Client: My target is COMTD1 from Bugula neritina: MDYITYGSEENGNQSRGVIVYEDKSDMSKAAGRMEYMSKHRSPLLPVQEKLAKVTEQHSEGVMLSAPDSTMILTNMLKFSGAKKCIDVGVFTGYSALSWALSIPEDGKVVALDVSEEDASIGKPFWKEAGVEHKIDLRIAPANKSLQEMLDSGEGGSYDFMYIDADKEGYDTYYELGLKLLRAGGIIAIDNVS

My starting design is a 63-residue minibinder: MSDDEKVIKIKGDGTILVYPNMEAMEKGEPVETMSVHIGGDDKEEQKELIKLFLKAAAKEAEN

Structure prediction before any mutation:
Amino acid sequence: MDYITYGSEENGNQSRGVIVYEDKSDMSKAAGRMEYMSKHRSPLLPVQEKLAKVTEQHSEGVMLSAPDSTMILTNMLKFSGAKKCIDVGVFTGYSALSWALSIPEDGKVVALDVSEEDASIGKPFWKEAGVEHKIDLRIAPANKSLQEMLDSGEGGSYDFMYIDADKEGYDTYYELGLKLLRAGGIIAIDNVS
Amino acid sequence: MSDDEKVIKIKGDGTILVYPNMEAMEKGEPVETMSVHIGGDDKEEQKELIKLFLKAAAKEAEN
């Protein structure tokens, strides 16, 4: 079993992580690179930790995506040079914050949710992190917002889409996402099963 | 023991599984799963691109 440790070994409370590759023969060259990232990767920013704690205290906080999975996605964004992202299911705004921190200054995150109350929790943290200008929060059903983006000529222009929302909508969000993403664009779907 | 070390399992089909520790992984009890898809019609090509993309992600930290 091949694995790479990640996290900070110098932090007394910082947990270490292990990455396991299912196909050992394909991952041998990647192991050294992932170990380097684990040793030199900065911890979460204080603003990210604060928003995560606020989210845990929310009445539906158990629905928050794990920061470790978000970290893998942010590495993919940085590596690919992604600039334009869609975040389906904003909740308290932790995912939108993470994407916005991982894209260039002229990048954009279109953040879609039906609850302005929940999404407004994240706005002060987006501002504190200096990334509020990258986040375009739209309060409406995500299928409607995604269709409007297509109707306005944005097809094929996005690099990344994250779906962590109502499961009943996932097929629709996926199909619209395929139309909005450029060739080689990435869709990540968060499943808790 | 180091049973509290988090484990992330990455599969060639784009599945990412997060476990709270090695024991949970051995029991098949993830706390989170993700499906990562790269646009395209060829499922074998998509699988190889996902593997390559995940392998290459480590290089960015060297800067």

How does it sit?

Consultant: Every structure here is predicted, and every outcome comes from comparing computed interfaces, not from measurement. The binder's first strand pairs its backbone with target Val18 to Glu22, and its third strand with target Gly185 to Asn191. Its second helix lies against target Met76 and Phe79. Throughout, substituted residues are the binder's, and the partners they touch are the target's.

Client: Would lysine 9 to arginine, alanine 57 to phenylalanine and alanine 61 to arginine mature affinity? Lys9, in the first strand, touches Val20. In the second helix, Ala57 grazes Met37 and Asn75, and Ala61 meets Tyr36 and Met37.

Consultant: No, predicted affinity stays flat, so the starting design remains the current lead. Arg9 adds a salt bridge to Glu22 and Phe57 reaches Ile72, but Arg61 loses contact. Gains and losses may cancel.

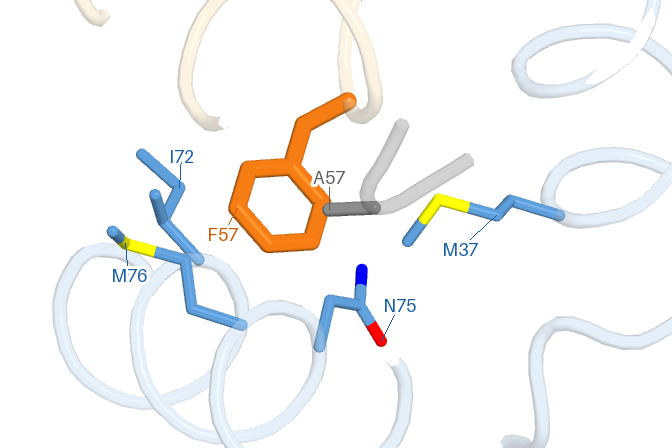
Alanine 57 to phenylalanine near target Ile72 and Asn75, with the old side chain gray, the new one orange and target residues blue. Dashes in these pictures mark polar contacts in a single prediction; the text follows the consensus of the predictions, so the two can differ.

Client: True or false: glutamate 5 to valine with serine 35 to threonine weakens binding. Loop residue Glu5 forms a salt bridge with Arg16, and third-strand Ser35 hydrogen-bonds to Ile189 and Asn191.

Consultant: True, predicted binding weakens. This candidate cannot be placed reliably, so its contacts offer no explanation, though valine could not keep that salt bridge.

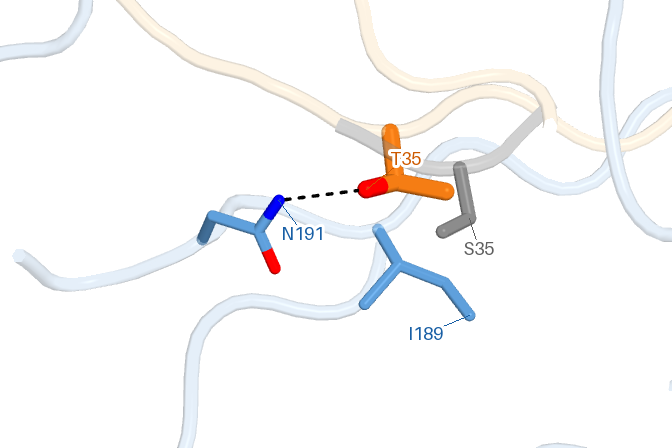
Serine 35 to threonine, with target Ile189 and Asn191.

Client: Is lysine 6 to arginine with phenylalanine 53 to tryptophan an upgrade? First-strand Lys6 pairs with Val18's backbone and Asp68's charge; second-helix Phe53 rests on Met76.

Consultant: No, it is a predicted sideways move. Arg6 adds a backbone bond to Arg16, and Trp53 adds Ile72 and Leu73. Binder Ile16 loses Ile72, however, so the larger ring may just redistribute packing.

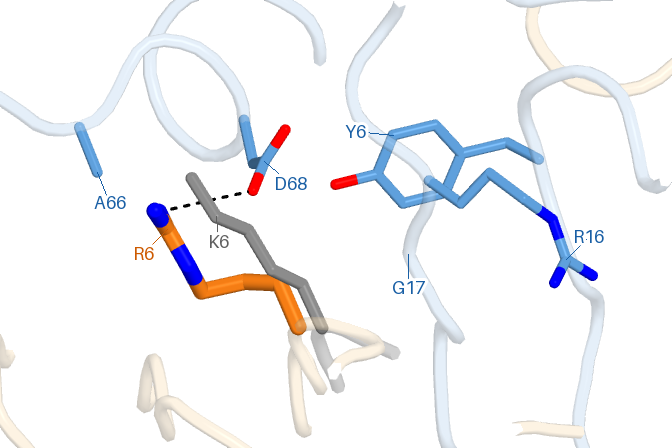
Lysine 6 to arginine, with target Arg16 and Asp68.

Client: Would isoleucine 10 to leucine, phenylalanine 53 to tyrosine and lysine 59 to glutamate mature affinity? First-strand Ile10 sits against Ile19 and Tyr21, Phe53 against Met76, and Lys59 has no stable partner.

Consultant: Yes, predicted affinity rises greatly, and this becomes the current lead. Leu10 keeps the same partners and Glu59 has none, while Tyr53 extends to Phe79, Ser80 and Ile186. A ring with a polar tip plausibly suits that greasy patch edged by serine, but the substitutions share the credit.

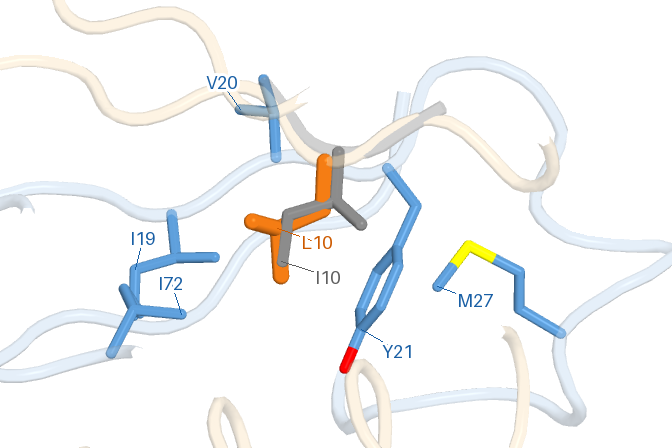
Isoleucine 10 to leucine, with target Ile19, Val20 and Tyr21.

Client: True or false: isoleucine 38 to methionine with leucine 54 to tyrosine weakens binding. Third-strand Ile38 touches Gly184 and Ile186; second-helix Leu54 touches Met76.

Consultant: True, modelled binding is much weaker. Met38 loses Ile186, Tyr54 meets Tyr21 instead of Met76, and the binder shifts. The longer or bulkier side chains may not fit the original arrangement.

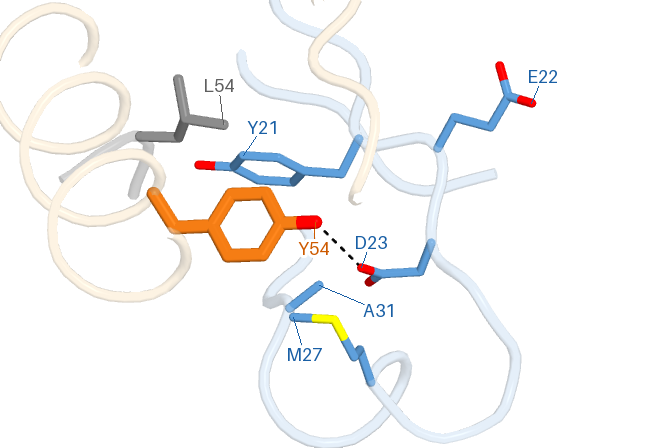
Leucine 54 to tyrosine, with target Tyr21 and Met27, the old binder overlaid on the new pose.

Client: Is lysine 6 to arginine with methionine 34 to valine an upgrade? Lys6 bonds to Val18, Leu64 and Asp68; third-strand Met34 lies against Ser69, Leu73 and Asp190.

Consultant: Yes, it is a predicted upgrade and becomes the current lead. Arg6 keeps the Asp68 salt bridge and also leans against that residue, while Val34 trades Ser69 for Ala188. Valine's preference for strands may help, though neither substitution appears alone.

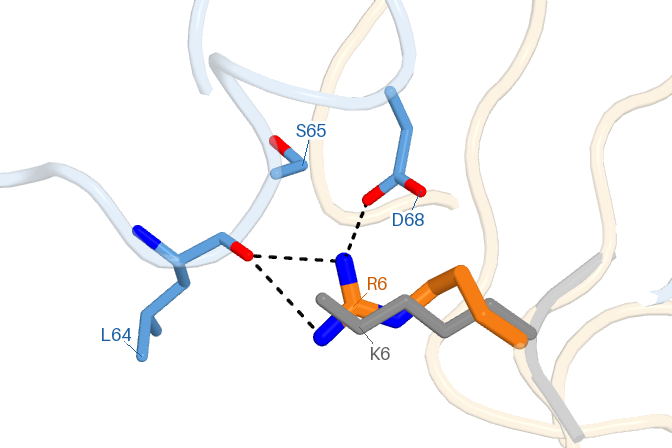
Lysine 6 to arginine, overlaid near target Leu64, Ser65 and Asp68.

Client: Would glycine 39 to alanine mature affinity? This third-strand glycine makes backbone bonds to Gly184 and Gly185.

Consultant: No, computed affinity stays flat, and glycine stays. Ala39 keeps those bonds and touches Leu181, so a methyl group seems to fit without adding much.

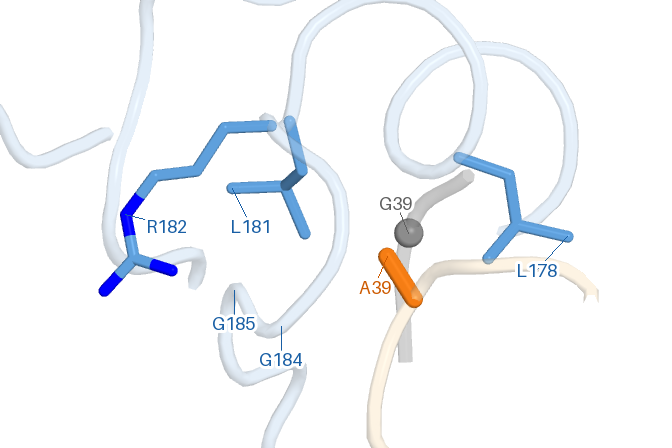
Glycine 39 to alanine, with target Leu181, Gly184 and Gly185.

Client: True or false: histidine 37 to phenylalanine weakens binding. In the same strand, His37 lies against Tyr174 and Ile189 and pairs with Ile187's backbone.

Consultant: False; predicted binding barely shifts, and histidine stays. Phe37 has the same partners, suggesting that a ring serves here with or without histidine's nitrogens.

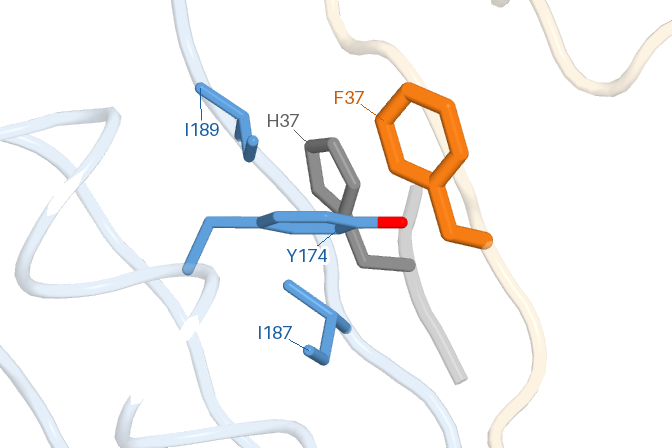
Histidine 37 to phenylalanine, with target Tyr174, Ile187 and Ile189.

Client: Is arginine 6 to tyrosine with isoleucine 38 to valine an upgrade? Arg6 bonds to Leu64 and Asp68, and Ile38 touches Gly184.

Consultant: No, the prediction is a sideways move, leaving the current lead in place. Tyr6 gives up those bonds but rests on Asp68 and pairs with Val18's backbone; Val38 still meets Gly184. The salt bridge appears replaceable here.

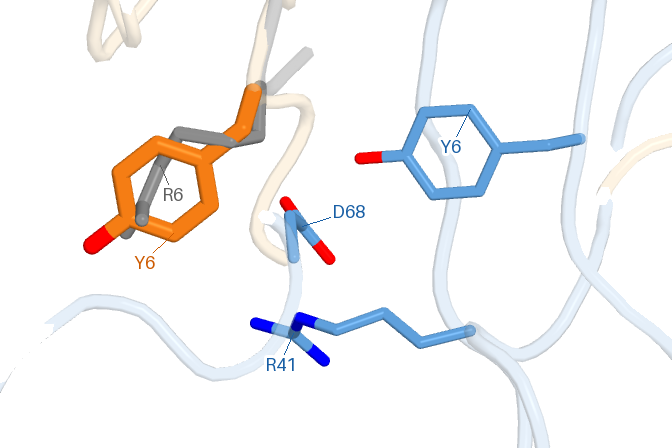
Arginine 6 to tyrosine, overlaid near target Tyr6, Arg41 and Asp68.

Client: Would aspartate 4 to lysine, lysine 11 to valine and glutamate 32 to alanine mature affinity? Asp4 and Lys11 lack stable partners. Third-strand Glu32 hydrogen-bonds to Ser65 and Ser69, close to the negative Asp190.

Consultant: No, predicted affinity erodes sharply. Ala32 keeps only a contact with Ser65, Lys4 and Val11 find no lasting partners, and the binder shifts. Losing the serine bonds may outweigh any relief from charge repulsion, although the other substitutions could contribute.

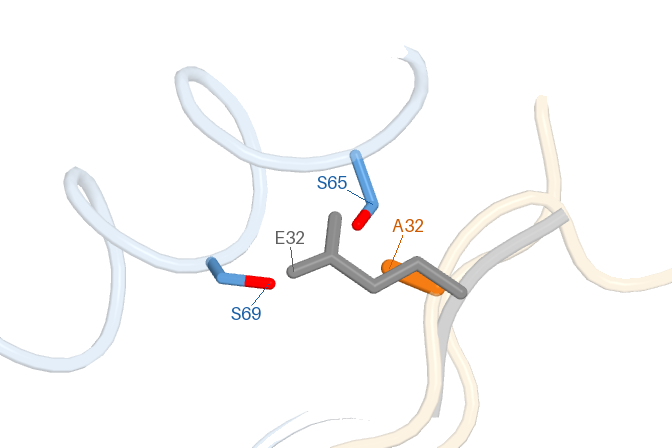
Glutamate 32 to alanine, overlaid near target Ser65 and Ser69.

Client: True or false: lysine 9 to tyrosine with leucine 10 to isoleucine weakens binding. In the current lead's model, Lys9 has no consistent contact and Leu10 only brushes Ile72.

Consultant: True, it is expected to bind more weakly. Yet Tyr9 touches Val20 and Glu22, while Ile10 meets Ile19 and Tyr21 and makes backbone bonds. The contacts do not explain the decline.

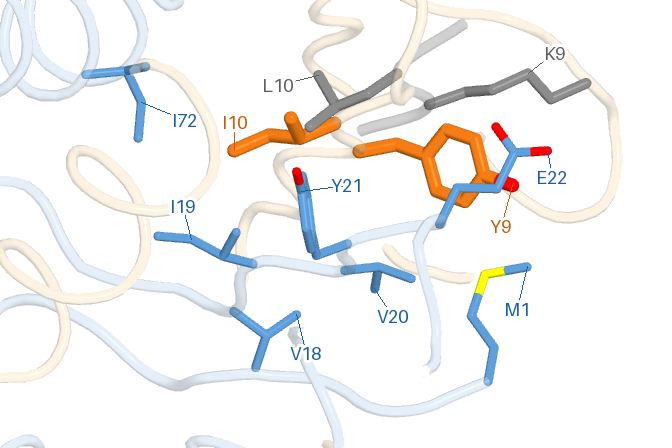
Leucine 10 to isoleucine and lysine 9 to tyrosine, with target Ile19 through Glu22.

Client: Is alanine 57 to phenylalanine alone an upgrade? Ala57 now touches Ile72, and its backbone bonds to Asn75.

Consultant: No, it is a predicted downgrade. Phe57 touches Ile19, Met71, Ile72 and Asn75, but the backbone bond disappears, as do bonds from binder Arg6 to Leu64 and binder Glu32 to Ser65. The ring may disturb this lead's seating, although it was tolerated alongside other substitutions in the starting design.

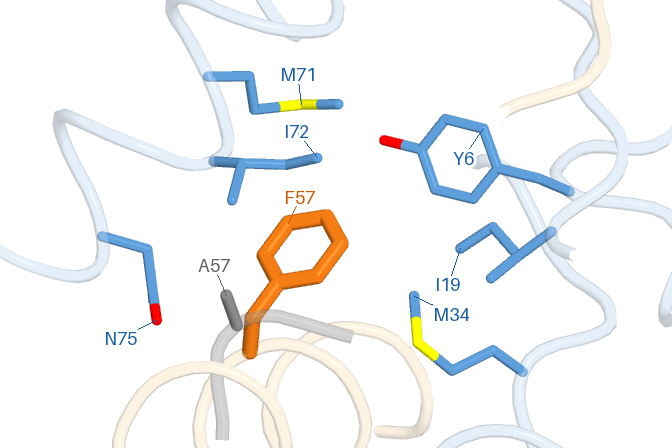
Alanine 57 to phenylalanine, overlaid near target Ile19, Met71, Ile72 and Asn75.

Client: Would arginine 6 to methionine, tyrosine 53 to valine and leucine 54 to methionine mature affinity? Arg6 holds Leu64 and Asp68; Tyr53 spans Met76, Phe79, Ser80 and Ile186; Leu54 touches Met76.

Consultant: No, computed affinity erodes. Met6 trades its partners for backbone bonds to Arg16 and Val18, Val53 loses Ser80 and Ile186, and Met54 keeps Met76. Since an earlier candidate tolerates losing the Asp68 salt bridge, valine's short reach is a plausible cause.

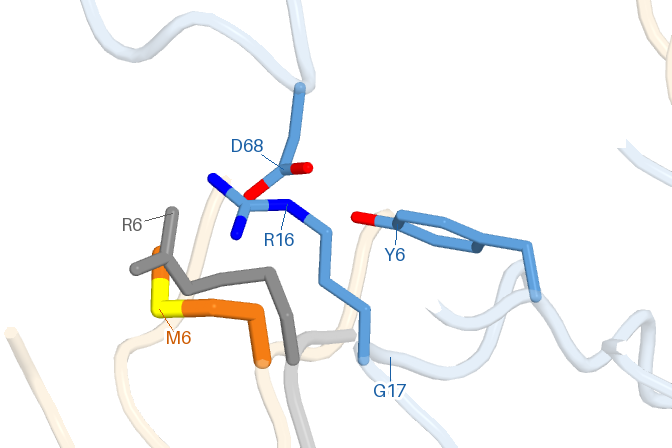
Arginine 6 to methionine, overlaid near target Arg16 and Asp68.

Client: True or false: glutamate 5 to aspartate weakens binding. In the current lead, Glu5 no longer has a stable partner.

Consultant: False, predicted binding strengthens, and this becomes the current lead. Asp5 forms a salt bridge with Arg16 and touches Val18, while binder Met1, Arg6 and Val7 gain contacts nearby. The shorter acid probably positions its charge better and helps this end of the binder settle.

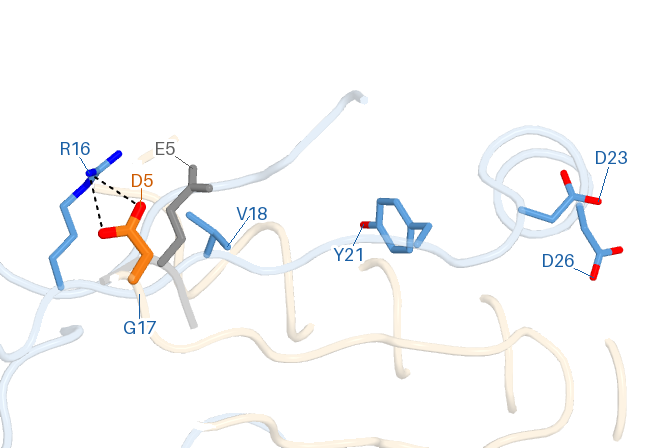
Glutamate 5 to aspartate, with target Arg16, Gly17 and Val18.

Client: Is combining leucine 10 to isoleucine, lysine 51 to glutamate and glutamate 59 to lysine an upgrade? Leu10 meets Ile19 and Tyr21. Second-helix Lys51 touches Met27 and forms a salt bridge with Asp26, while Glu59 skims Ile4 and Tyr21.

Consultant: No, it is a large predicted downgrade. Ile10 keeps the same partners, but neither Glu51 nor Lys59 holds the target. Reversing the charge beside Asp26 is a likely cause, though not an isolated one.

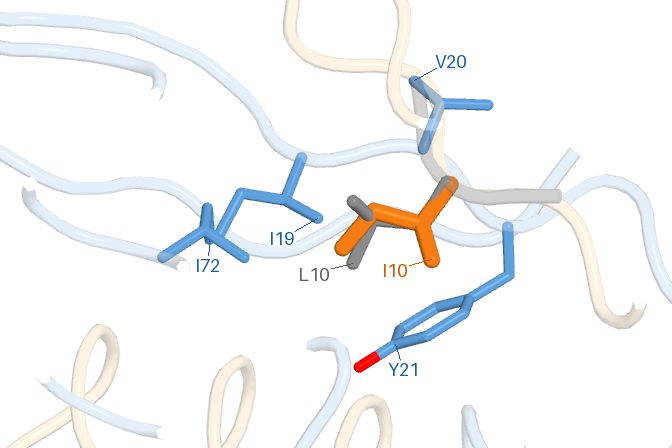
Leucine 10 to isoleucine, with target Ile19, Tyr21 and Ile72.

Client: Would glutamate 32 to valine with alanine 61 to glutamate mature affinity? Glu32 bonds to Ser65 and Ser69, and Ala61 now rests on Met71.

Consultant: No, modelled affinity falls steeply. Val32 touches Ser65 without either hydrogen bond, and Glu61 leaves Met71. This again suggests the serines need a polar partner, though a charge near greasy Met71 may also cost something.

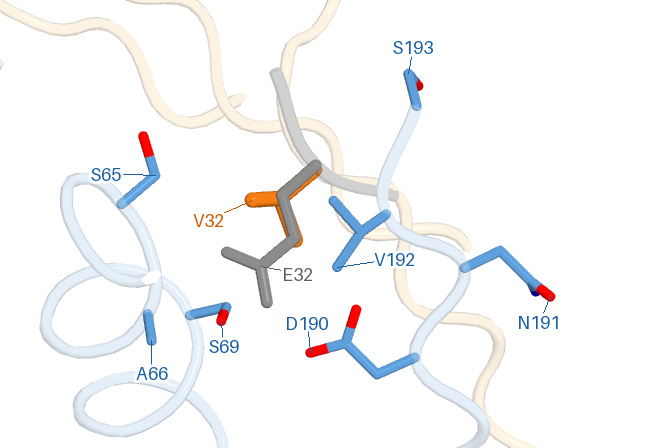
Glutamate 32 to valine, with target Ser65, Ser69 and Asp190.

Client: True or false: methionine 1 to glutamine weakens binding. Binder Met1 lies against target Tyr3 and Val18, with a backbone bond to Tyr3.

Consultant: True, predicted binding becomes far weaker. Gln1 merely brushes Arg16, the binder shifts, and its Arg6, Val7 and Ile8 lose contacts. Methionine's nonpolar side chain may anchor this end in a way polar glutamine cannot.

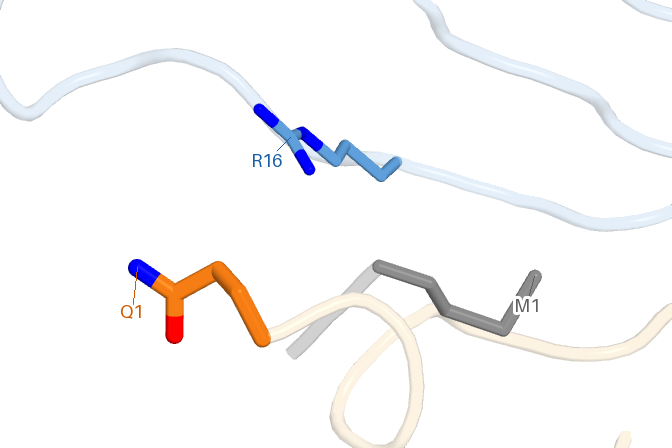
Methionine 1 to glutamine, overlaid near target Arg16.

Client: Which design comes out best?

Consultant: The lead that gains Asp5 is best, with this sequence: MSDDDRVIKLKGDGTILVYPNMEAMEKGEPVETVSVHIGGDDKEEQKELIKLYLKAAAEEAEN

It also carries Arg6, Leu10, Val34, Tyr53 and Glu59. Its interface is confidently modelled, and it is predicted to bind far better than the start.

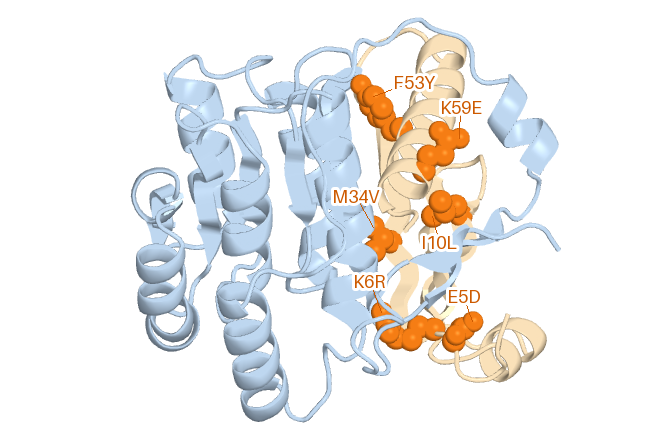
The final complex, with the target pale blue, the binder pale orange and side chains that differ from the start as orange spheres.

Client: What does this target want from a binder?

Consultant: The predictions favor backbone pairing through the binder's first and third strands, with its second helix covering target Ile72, Met76 and Phe79. Single substitutions give the clearest support for nonpolar Met1 against target Tyr3 and Val18, a short acid at position 5 facing Arg16, and small Ala57 beside Ile72 and Asn75.

With less certainty, grouped substitutions favor Tyr53 reaching Ser80 and Ile186, Glu32 bonding to Ser65 and Ser69, positive Lys51 facing Asp26, compact Val34, and leucines at 10 and 54. Binder positions 6, 37 and 39 tolerate some variation.

The predictions argue against stripping those polar contacts, placing glutamine at position 1, or crowding positions 54 and 57 with aromatic rings. Touching more of the target does not by itself improve predicted binding.